# A Minibinder at the Surface of a 2'-5' RNA Ligase

The starting design is a helical minibinder of 74 residues, set against a 2'-5' RNA ligase from Bacteroidota. All structures and outcomes described here are computed rather than measured, and real binding may differ.

Target sequence: MQQTRQQLTLFITHQTEVIEQVRAQFNPIQHSLIPAHVTLCREDEIEQLDQVFANIKNIKLNSQIQMTFGAVEQFENGKGVYMPAKAGNDSFQQLRKLILKGINDSPRALLPHITLMHPRNSTCTIEIFEQIKSYPLPTVLSFYKISLITQINGGKWEIIREFDFVVSKKE

Starting binder sequence: MLTPAEREYLERKARKYGIDRYLRPLYERGASEEEILEEAIAEMEDPAADGDKEALAFLRFLEAALERIRRESQ

This is the structural model for those sequences.
């Protein structure tokens, strides 16, 4: 049976070097499958793709989303590591609400984060966690597009479609 | 060994989060409950980190069940 996953995600397109260095070193398997990102909507949330696309078309994507990230944290089981978004991520939350309008008007909580080591294919030790904390990871990141991505049988994630934010220029 | 109530809970939450499709191949090849729980835990780490309290509760259930089953296999 073919296992297919689809998600909406926000890829990091700027200030990626240190983040990808950490991911390549400590979680090379996941690094080979997908670039660093913030998950916007998970598989179960977007099964009604036609309505999701209709909703996105009705959103005025009139500026990029900026988020501030805090110190790295370990996942509940201690195996993985992520960069959690700090409070003040209202633009991200509003974007989720608009995408899911009419599908689920009370979507479950989603606190945005960037995974550095995924627990499925990596194991964080105390030494690794201390090393990751020493990297000069960026704390403020901007996101310029929404990407619909798909994965088949645990393979590399492929971009199927993208929706660009309008970037304000020349002040 | 998982109890019938625990299996029902596992199956219900797995369907809710869409991870049942990733557990099904394991069931089909006769994988142990330990292997099934390990895969379910891996699938639920990101949803639990999202601040979804129901996902976190399910993850904690999976971890507790795995720990118990490992102890029982001693």
């Amino acid at each position: 049976m073919q296992q297919t996953r689809q998600q909406l995600t926000l890829f990091i397109t700027h200030q990626t070097e240190v983040i990808e260095q950490v991911r390549a070193q400590f979680n090379p398997i996941q690094h080979s499958l997908i670039p660093a990102h913030v998950t916007l909507c998970r598989e179960d949330e977007i099964e009604q793709l036609d309505q999701v696309f209709a909703n996105i078309k009705n959103i005025k994507l009139n500026s990029q989303i900026q988020m501030t990230f805090g110190a790295v944290e370990q996942f509940e089981n201690g195996k993985g590591v992520y960069m959690p978004a700090k409070a003040g991520n209202d633009s991200f939350q509003q974007l989720r609400k608009l995408i899911l309008k009419g599908i689920n008007d009370s979507p479950r909580a989603l606190l945005p984060h960037i995974t550095l080591m995924h627990p499925r294919n990596s194991t964080c030790t105390i030494e690794i966690f201390e090393q990751i904390k020493s990297y000069p990871l960026p704390t403020v990141l901007s996101f310029y597009k929404i990407s619909l991505i798909t994965q088949i049988n645990g393979g590399k994630w492929e971009i199927i479609r993208e929706f660009d934010f309008v970037v304000s220029k020349k002040e | 060994m998982l109890t019938p109530a625990e299996r029902e809970y596992l199956e219900r939450k797995a369907r809710k989060y869409g991870i049942d499709r990733y557990l099904r191949p394991l069931y089909e090849r006769g994988a142990s409950e330990e292997e099934i729980l390990e895969e379910a835990i891996a699938e639920m780490e990101d949803p639990a980190a999202d601040g979804d309290k129901e996902a976190l509760a399910f993850l904690r259930f999976l971890e507790a069940a795995l720990e118990r089953i490992r102890r029982e296999s001693q």

The binder's third helix and the following loop form the middle of the interface. Binder Glu43 pairs with target Arg5 and Arg120, binder Glu45 and Ala49 lie against target Phe75, and binder Asp50 forms a salt bridge with target Arg42. On one flank, Arg21 and Tyr22 of the second helix meet target Glu47 and Arg5, respectively. On the other, Arg60 of the fourth helix pairs with target Glu76.

Each mutant is made from, and compared with, the best design so far, called the parent. Mutations always refer to the binder.

## The third helix and its loop

Ala49Lys appears, in the prediction, to impair binding to the target. The parent's alanine rests its methyl group on target Phe75, whereas the mutant has no reliable bound arrangement. A long, charged side chain probably suits this aromatic surface poorly.

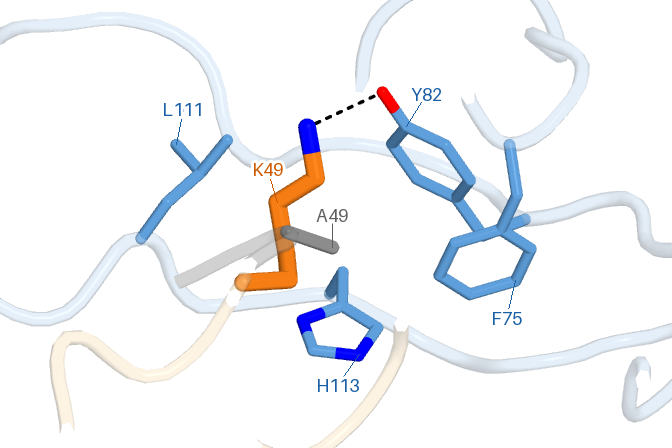
Ala49Lys beside target Phe75, Tyr82, Leu111 and His113, with the old side chain in gray, the new one in orange and target residues in blue. Dashes in these pictures mark polar contacts in a single prediction; a bond that most other predictions lack is treated as absent in the text.

For the complex, Glu45Arg+Pro47Tyr+Asp50Glu is predicted to reduce affinity. In the parent, Glu45 hydrogen-bonds to target Asn77, while Pro47 and Asp50 both engage target Arg42. The mutant reverses a charge, adds bulk and lengthens an acid. It cannot be placed with confidence, and the three effects cannot be separated.

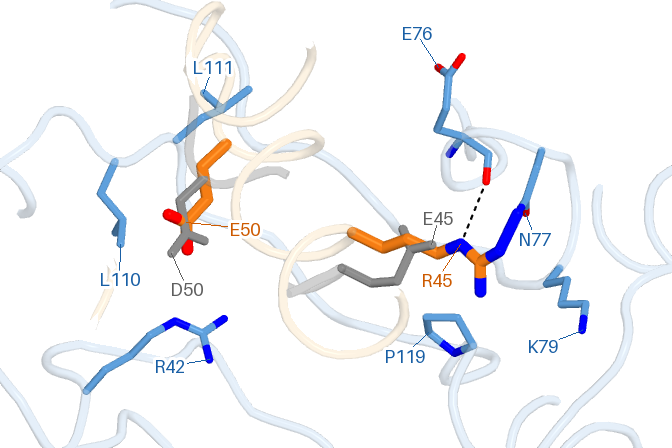
Asp50Glu and Glu45Arg near target Arg42, Asn77, Leu110, Leu111 and Pro119.

## The second helix and the central contacts

The computed effect of Tyr22Gln on binding is roughly neutral. The tyrosine lies against target Arg5, whereas the glutamine only grazes target Arg5, Gln151 and Gly154. Elsewhere, the salt bridge from binder Arg21 is lost and binder Asp46 gains a hydrogen bond to target Thr115. Such shifts may offset one another, and the starting design remains the parent.

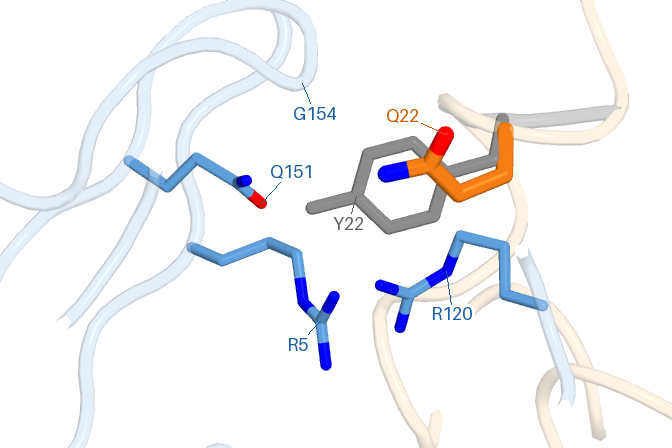
Tyr22Gln near target Arg5, Arg120, Gln151 and Gly154, with the old binder laid onto the new pose.

Predicted binding after Tyr22His+Pro47Ser+Leu56Tyr is worse than that of the parent. The original residues rest on target Arg5, Arg42 and Glu76, respectively, so the mutations span the interface. No dependable pose emerges to show which one matters.

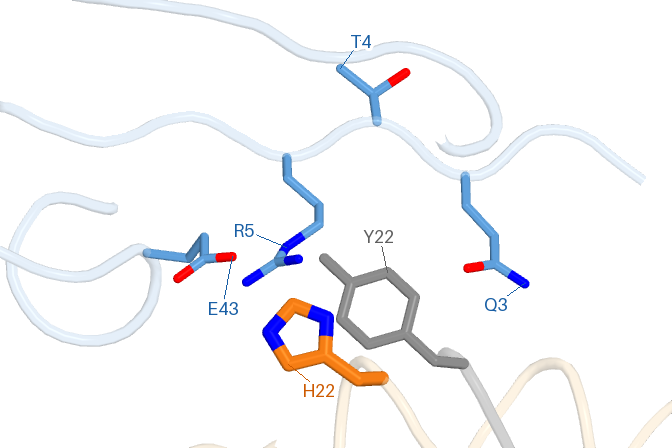
Tyr22His near target Gln3, Thr4, Arg5 and Glu43.

The prediction places Tyr22Asp+Pro47Gln+Asp50Trp below the parent. Tryptophan cannot reproduce the salt bridge from binder Asp50 to target Arg42, and the other mutations remove rings that lie against target arginines. Any of these could contribute, but the mutant's position on the target is too uncertain to tell.

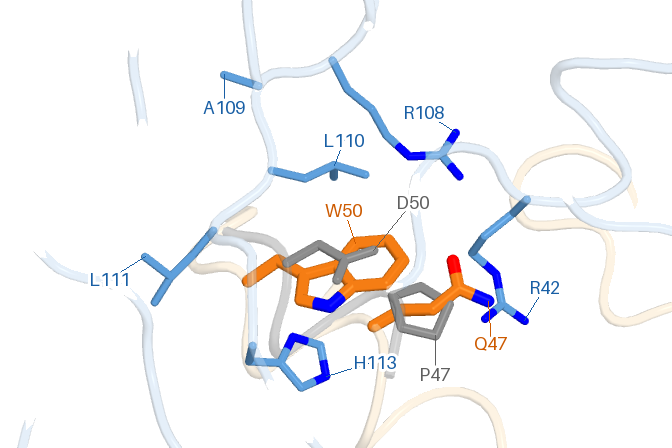
Asp50Trp and Pro47Gln near target Arg42, Arg108, Leu110, Leu111 and His113.

Arg21Phe appears to improve modelled binding to the target. The arginine's salt bridge with target Glu47 gives way to a ring lying against target Gln3, Asn153 and Gly154, along with a backbone hydrogen bond to Gln3. The neighbours adjust: binder Gly18 and Asp20 gain hydrogen bonds to target Arg5 and Gln3, respectively, while binder Tyr22 and Glu43 lose their hold on target Arg5. Flat rings can lie well against amide groups and exposed backbone, which may explain the gain. This mutant becomes the parent.

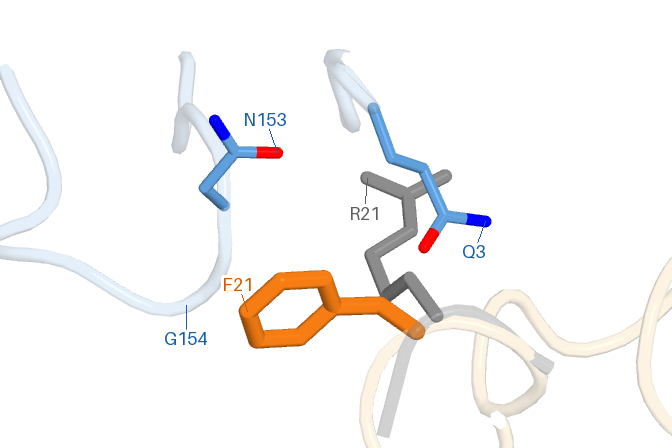
Arg21Phe beside target Gln3, Asn153 and Gly154, with the old binder laid onto the new pose.

## Around target His113, Arg5 and Arg120

In the complex, Glu45Gln+Asp46Glu+Asp50Gln is expected to be about neutral for affinity. Binder Gln45 keeps the packing against target Phe75, Asn77 and Pro119. Binder positions 46 and 50 both give up salt bridges with target Arg42, but keep their hydrogen bonds to target His113 and now lie against it. The added packing may compensate for the lost charge pairing. The parent is retained.

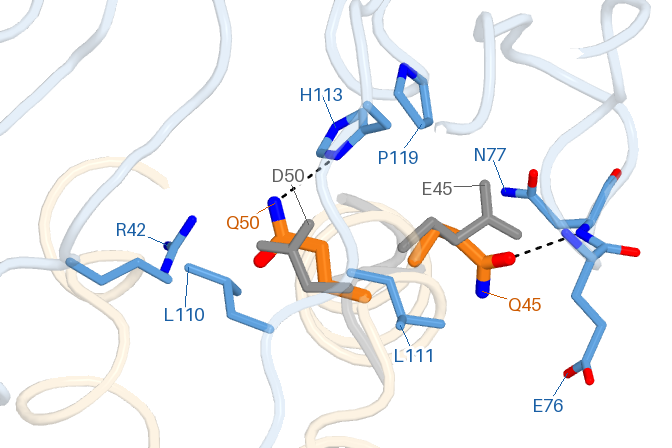
Asp50Gln and Glu45Gln among target Arg42, Glu76, Asn77, Leu110, His113 and Pro119.

The predicted effect of Gly18Phe+Ala42Ser+Glu43Ser on binding is positive. In the loop before the second helix, Phe18 trades glycine's backbone hydrogen bond to target Arg5 for packing against target Gln3, Arg5 and Glu43. Binder Ser42 stays against target Pro119 and adds a hydrogen bond to target Lys79. Binder Ser43 holds target Arg120 by a hydrogen bond in place of a salt bridge. Both the larger contact surface and the new hydroxyls could help, and all three mutations are carried forward.

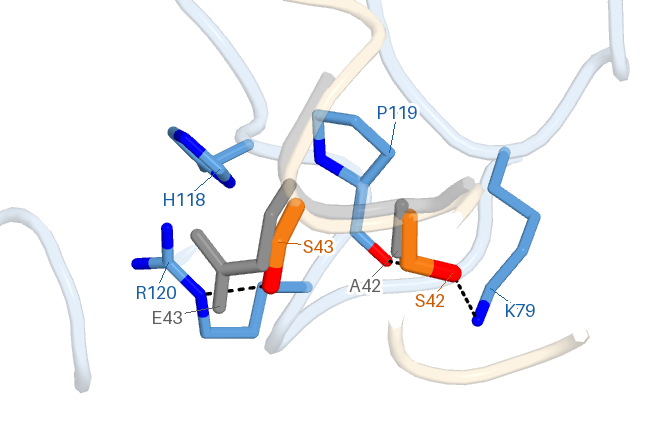
Ala42Ser and Glu43Ser beside target Lys79, His118, Pro119 and Arg120.

Computed binding after Phe21Arg is far worse than that of the parent. The restored arginine touches target Gln3 and Arg5 but no longer covers Asn153 and Gly154, and binder Asp20 loses its hydrogen bond to target Gln3. This reversal supports the inference that the patch prefers an aromatic ring to a flexible cation.

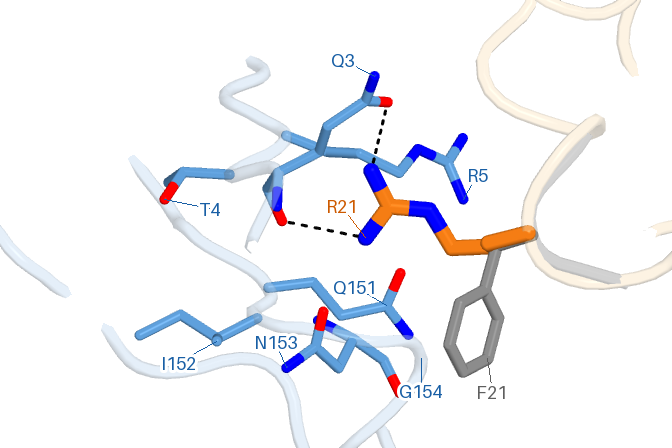
Phe21Arg near target Gln3, Arg5, Asn153 and Gly154.

The prediction puts Tyr22Lys far below the parent. In this parent the tyrosine lies against target Arg120. Lysine reaches the same residue but brings a positive charge up to it. Repulsion is a likely cause, consistent with the tolerance of uncharged glutamine here, although that mutation was made in a different parent.

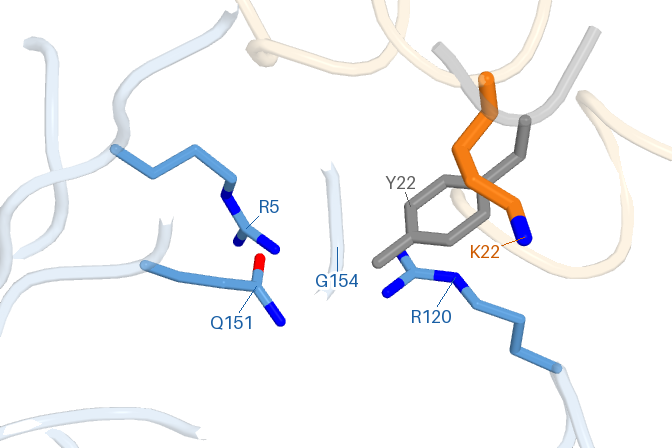
Tyr22Lys near target Arg5, Arg120, Gln151 and Gly154.

## The margins near target Asn77 and Ala109

Ile41Lys appears to impair predicted binding severely. Both side chains, on the third helix, merely brush target Asn77, and binder Tyr22 even gains a hydrogen bond to target Arg5. The contacts do not explain the loss. The isoleucine may instead support the binder's own fold.

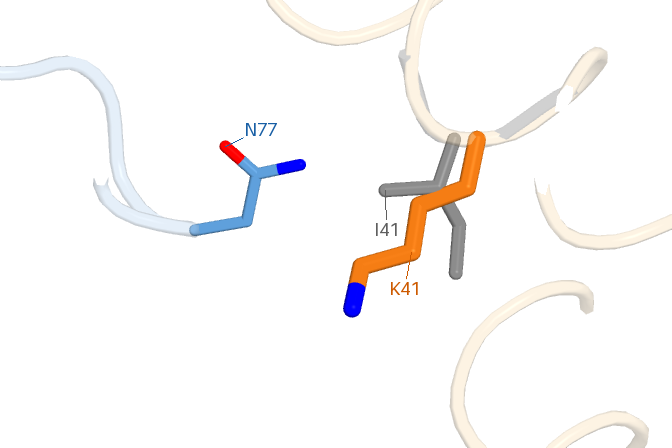
Ile41Lys near target Asn77.

For the complex, Gly51Val+Leu59Ile+Arg60Ser is predicted to reduce affinity sharply. Binder Gly51 only skims target Ala109 and Leu111, and Leu59 only skims target Glu76, but Arg60 forms a salt bridge with that glutamate. The mutant has no well-defined pose. Losing the salt bridge or forcing a branched residue into the loop could be responsible, though neither is tested alone.

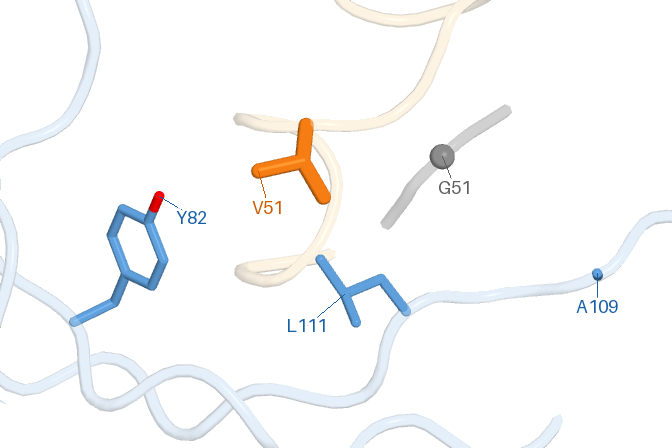
Gly51Val near target Tyr82, Ala109 and Leu111, with the mutant laid onto the parent's pose.

## The aromatic patch and target Arg120

The expected effect of Ser43Asp+Ala49Ile+Asp50Gln on binding is positive. Binder Asp43 replaces a hydrogen bond to target Arg120 with a salt bridge. Binder Ile49 reaches beyond target Phe75 to Tyr82 and His113, plausibly filling the aromatic patch more fully than alanine. Binder Gln50 lies against target Leu110 and His113 and keeps the backbone hydrogen bond with Leu111. Binder Asp46 gains packing against target Phe75, while positions 46 and 50 both lose their salt bridges with target Arg42. The gain belongs to the set, which passes into the new parent.

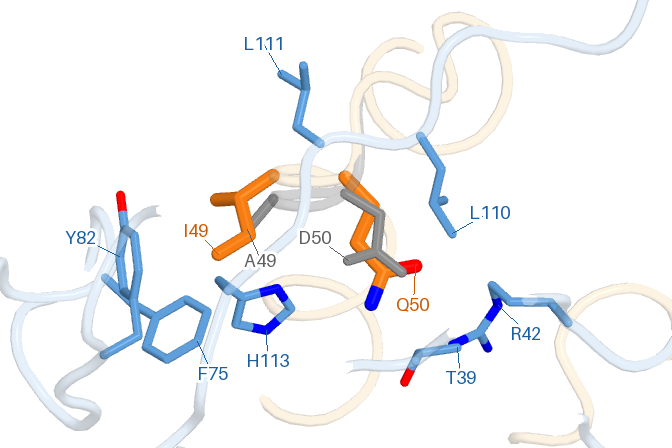
Asp50Gln and Ala49Ile among target Arg42, Phe75, Tyr82, Leu110, Leu111 and His113.

Modelled binding after Glu39Lys+Asp43Glu+Ile49Ala is far worse than that of the parent. Binder Ala49 retains only target Phe75, leaving Tyr82 and His113, and binder Asp46 loses its packing against Phe75. Binder Glu43 still pairs with target Arg120, which position 39 scarcely reaches before or after. The reduced aromatic contact is a plausible contributor, but it is not isolated.

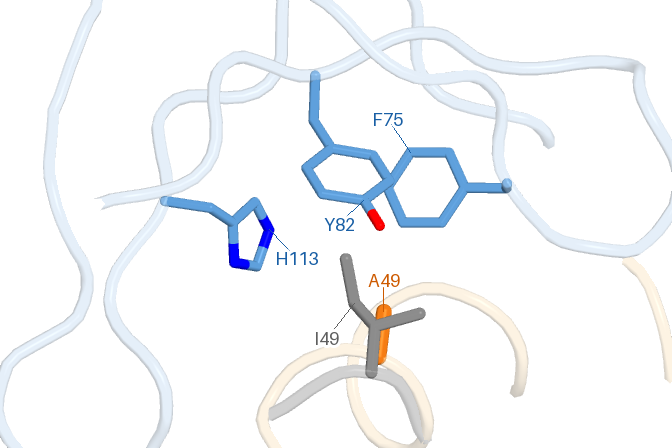
Ile49Ala beside target Phe75, Tyr82 and His113.

The prediction ranks Arg24Ala+Glu39Asp+Asp43Ala below the parent. Position 24 loses a faint contact with target Met1. The salt bridge with target Arg120 moves from binder position 43 to Asp39, a helical turn away, and binder Asp46 loses its hydrogen bond to target Thr115. The relocated acid may be an imperfect substitute, although Arg24Ala could also contribute.

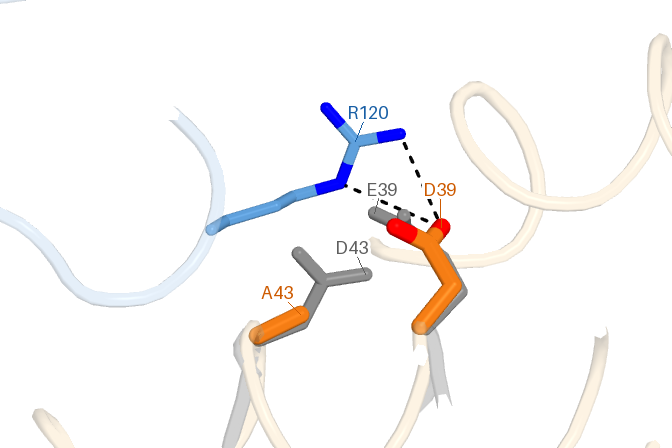
Asp43Ala and Glu39Asp beside target Arg120.

Asp43Glu appears to impair computed binding to the target. Both acids lie against target Arg120 and pair with it, but with glutamate, binder Asp46 again loses its packing against target Phe75. The extra methylene may nudge the helix out of place. The loss is smaller than with Glu39Lys+Asp43Glu+Ile49Ala, suggesting that at least one of the other mutations adds a cost there.

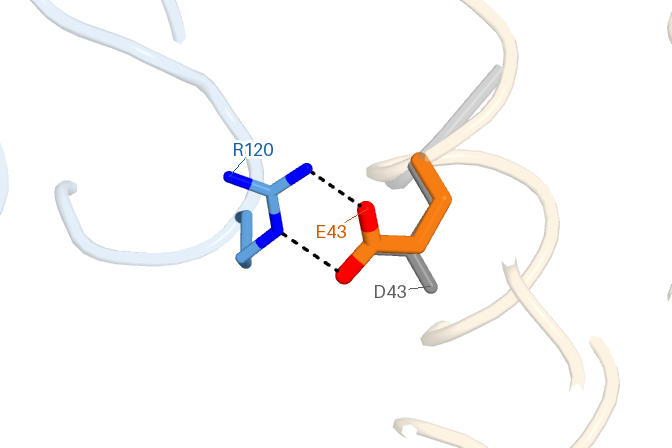
Asp43Glu beside target Arg120.

## The interface as a whole

The best design carries Gly18Phe+Arg21Phe+Ala42Ser+Glu43Asp+Ala49Ile+Asp50Gln. It is predicted to bind far better than the starting design, and its interface is modelled with confidence.

Final binder sequence: MLTPAEREYLERKARKYFIDFYLRPLYERGASEEEILEEAISDMEDPAIQGDKEALAFLRFLEAALERIRRESQ

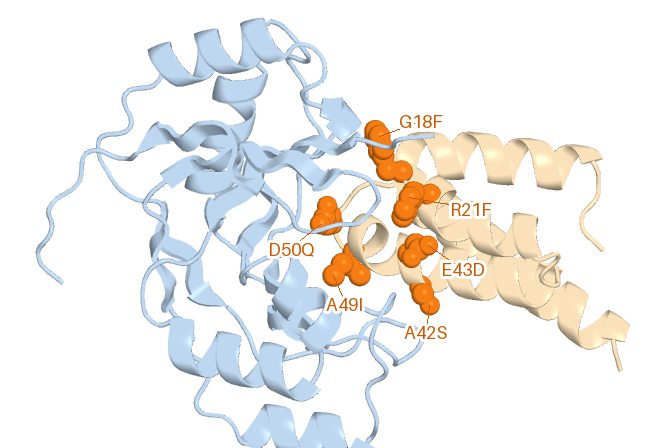
The final complex, with the target in pale blue, the binder in pale orange and side chains that differ from the start as orange spheres.

The predictions favor aromatic residues in and beside the binder's second helix. Phe21, against target Gln3, Asn153 and Gly154, has the clearest individual support. Binder Phe18 covers target Arg5, and Tyr22 rests on target Arg120.

Along the third helix, they favor a short acid at position 43 for target Arg120. On the evidence of combined mutations, they also favor a small hydroxyl at 42 for target Lys79 and a branched hydrophobe at 49 for target Phe75, Tyr82 and His113. Polar residues complete the modelled interface: binder Glu45 bonds to target Asn77, Asp46 to target His113 and Thr115, and the backbone of Gln50 to target Leu111. Binder Asp52 and Arg60 pair with target Arg108 and Glu76, respectively, whereas salt bridges with target Arg42 seem dispensable.

The predictions disfavor arginine at binder position 21, lysine at 22, 41 or 49, and the longer acid at 43. They also counsel against changing binder Gly51, Leu59 and Arg60 together, and against assuming that a residue with little target contact is free to vary.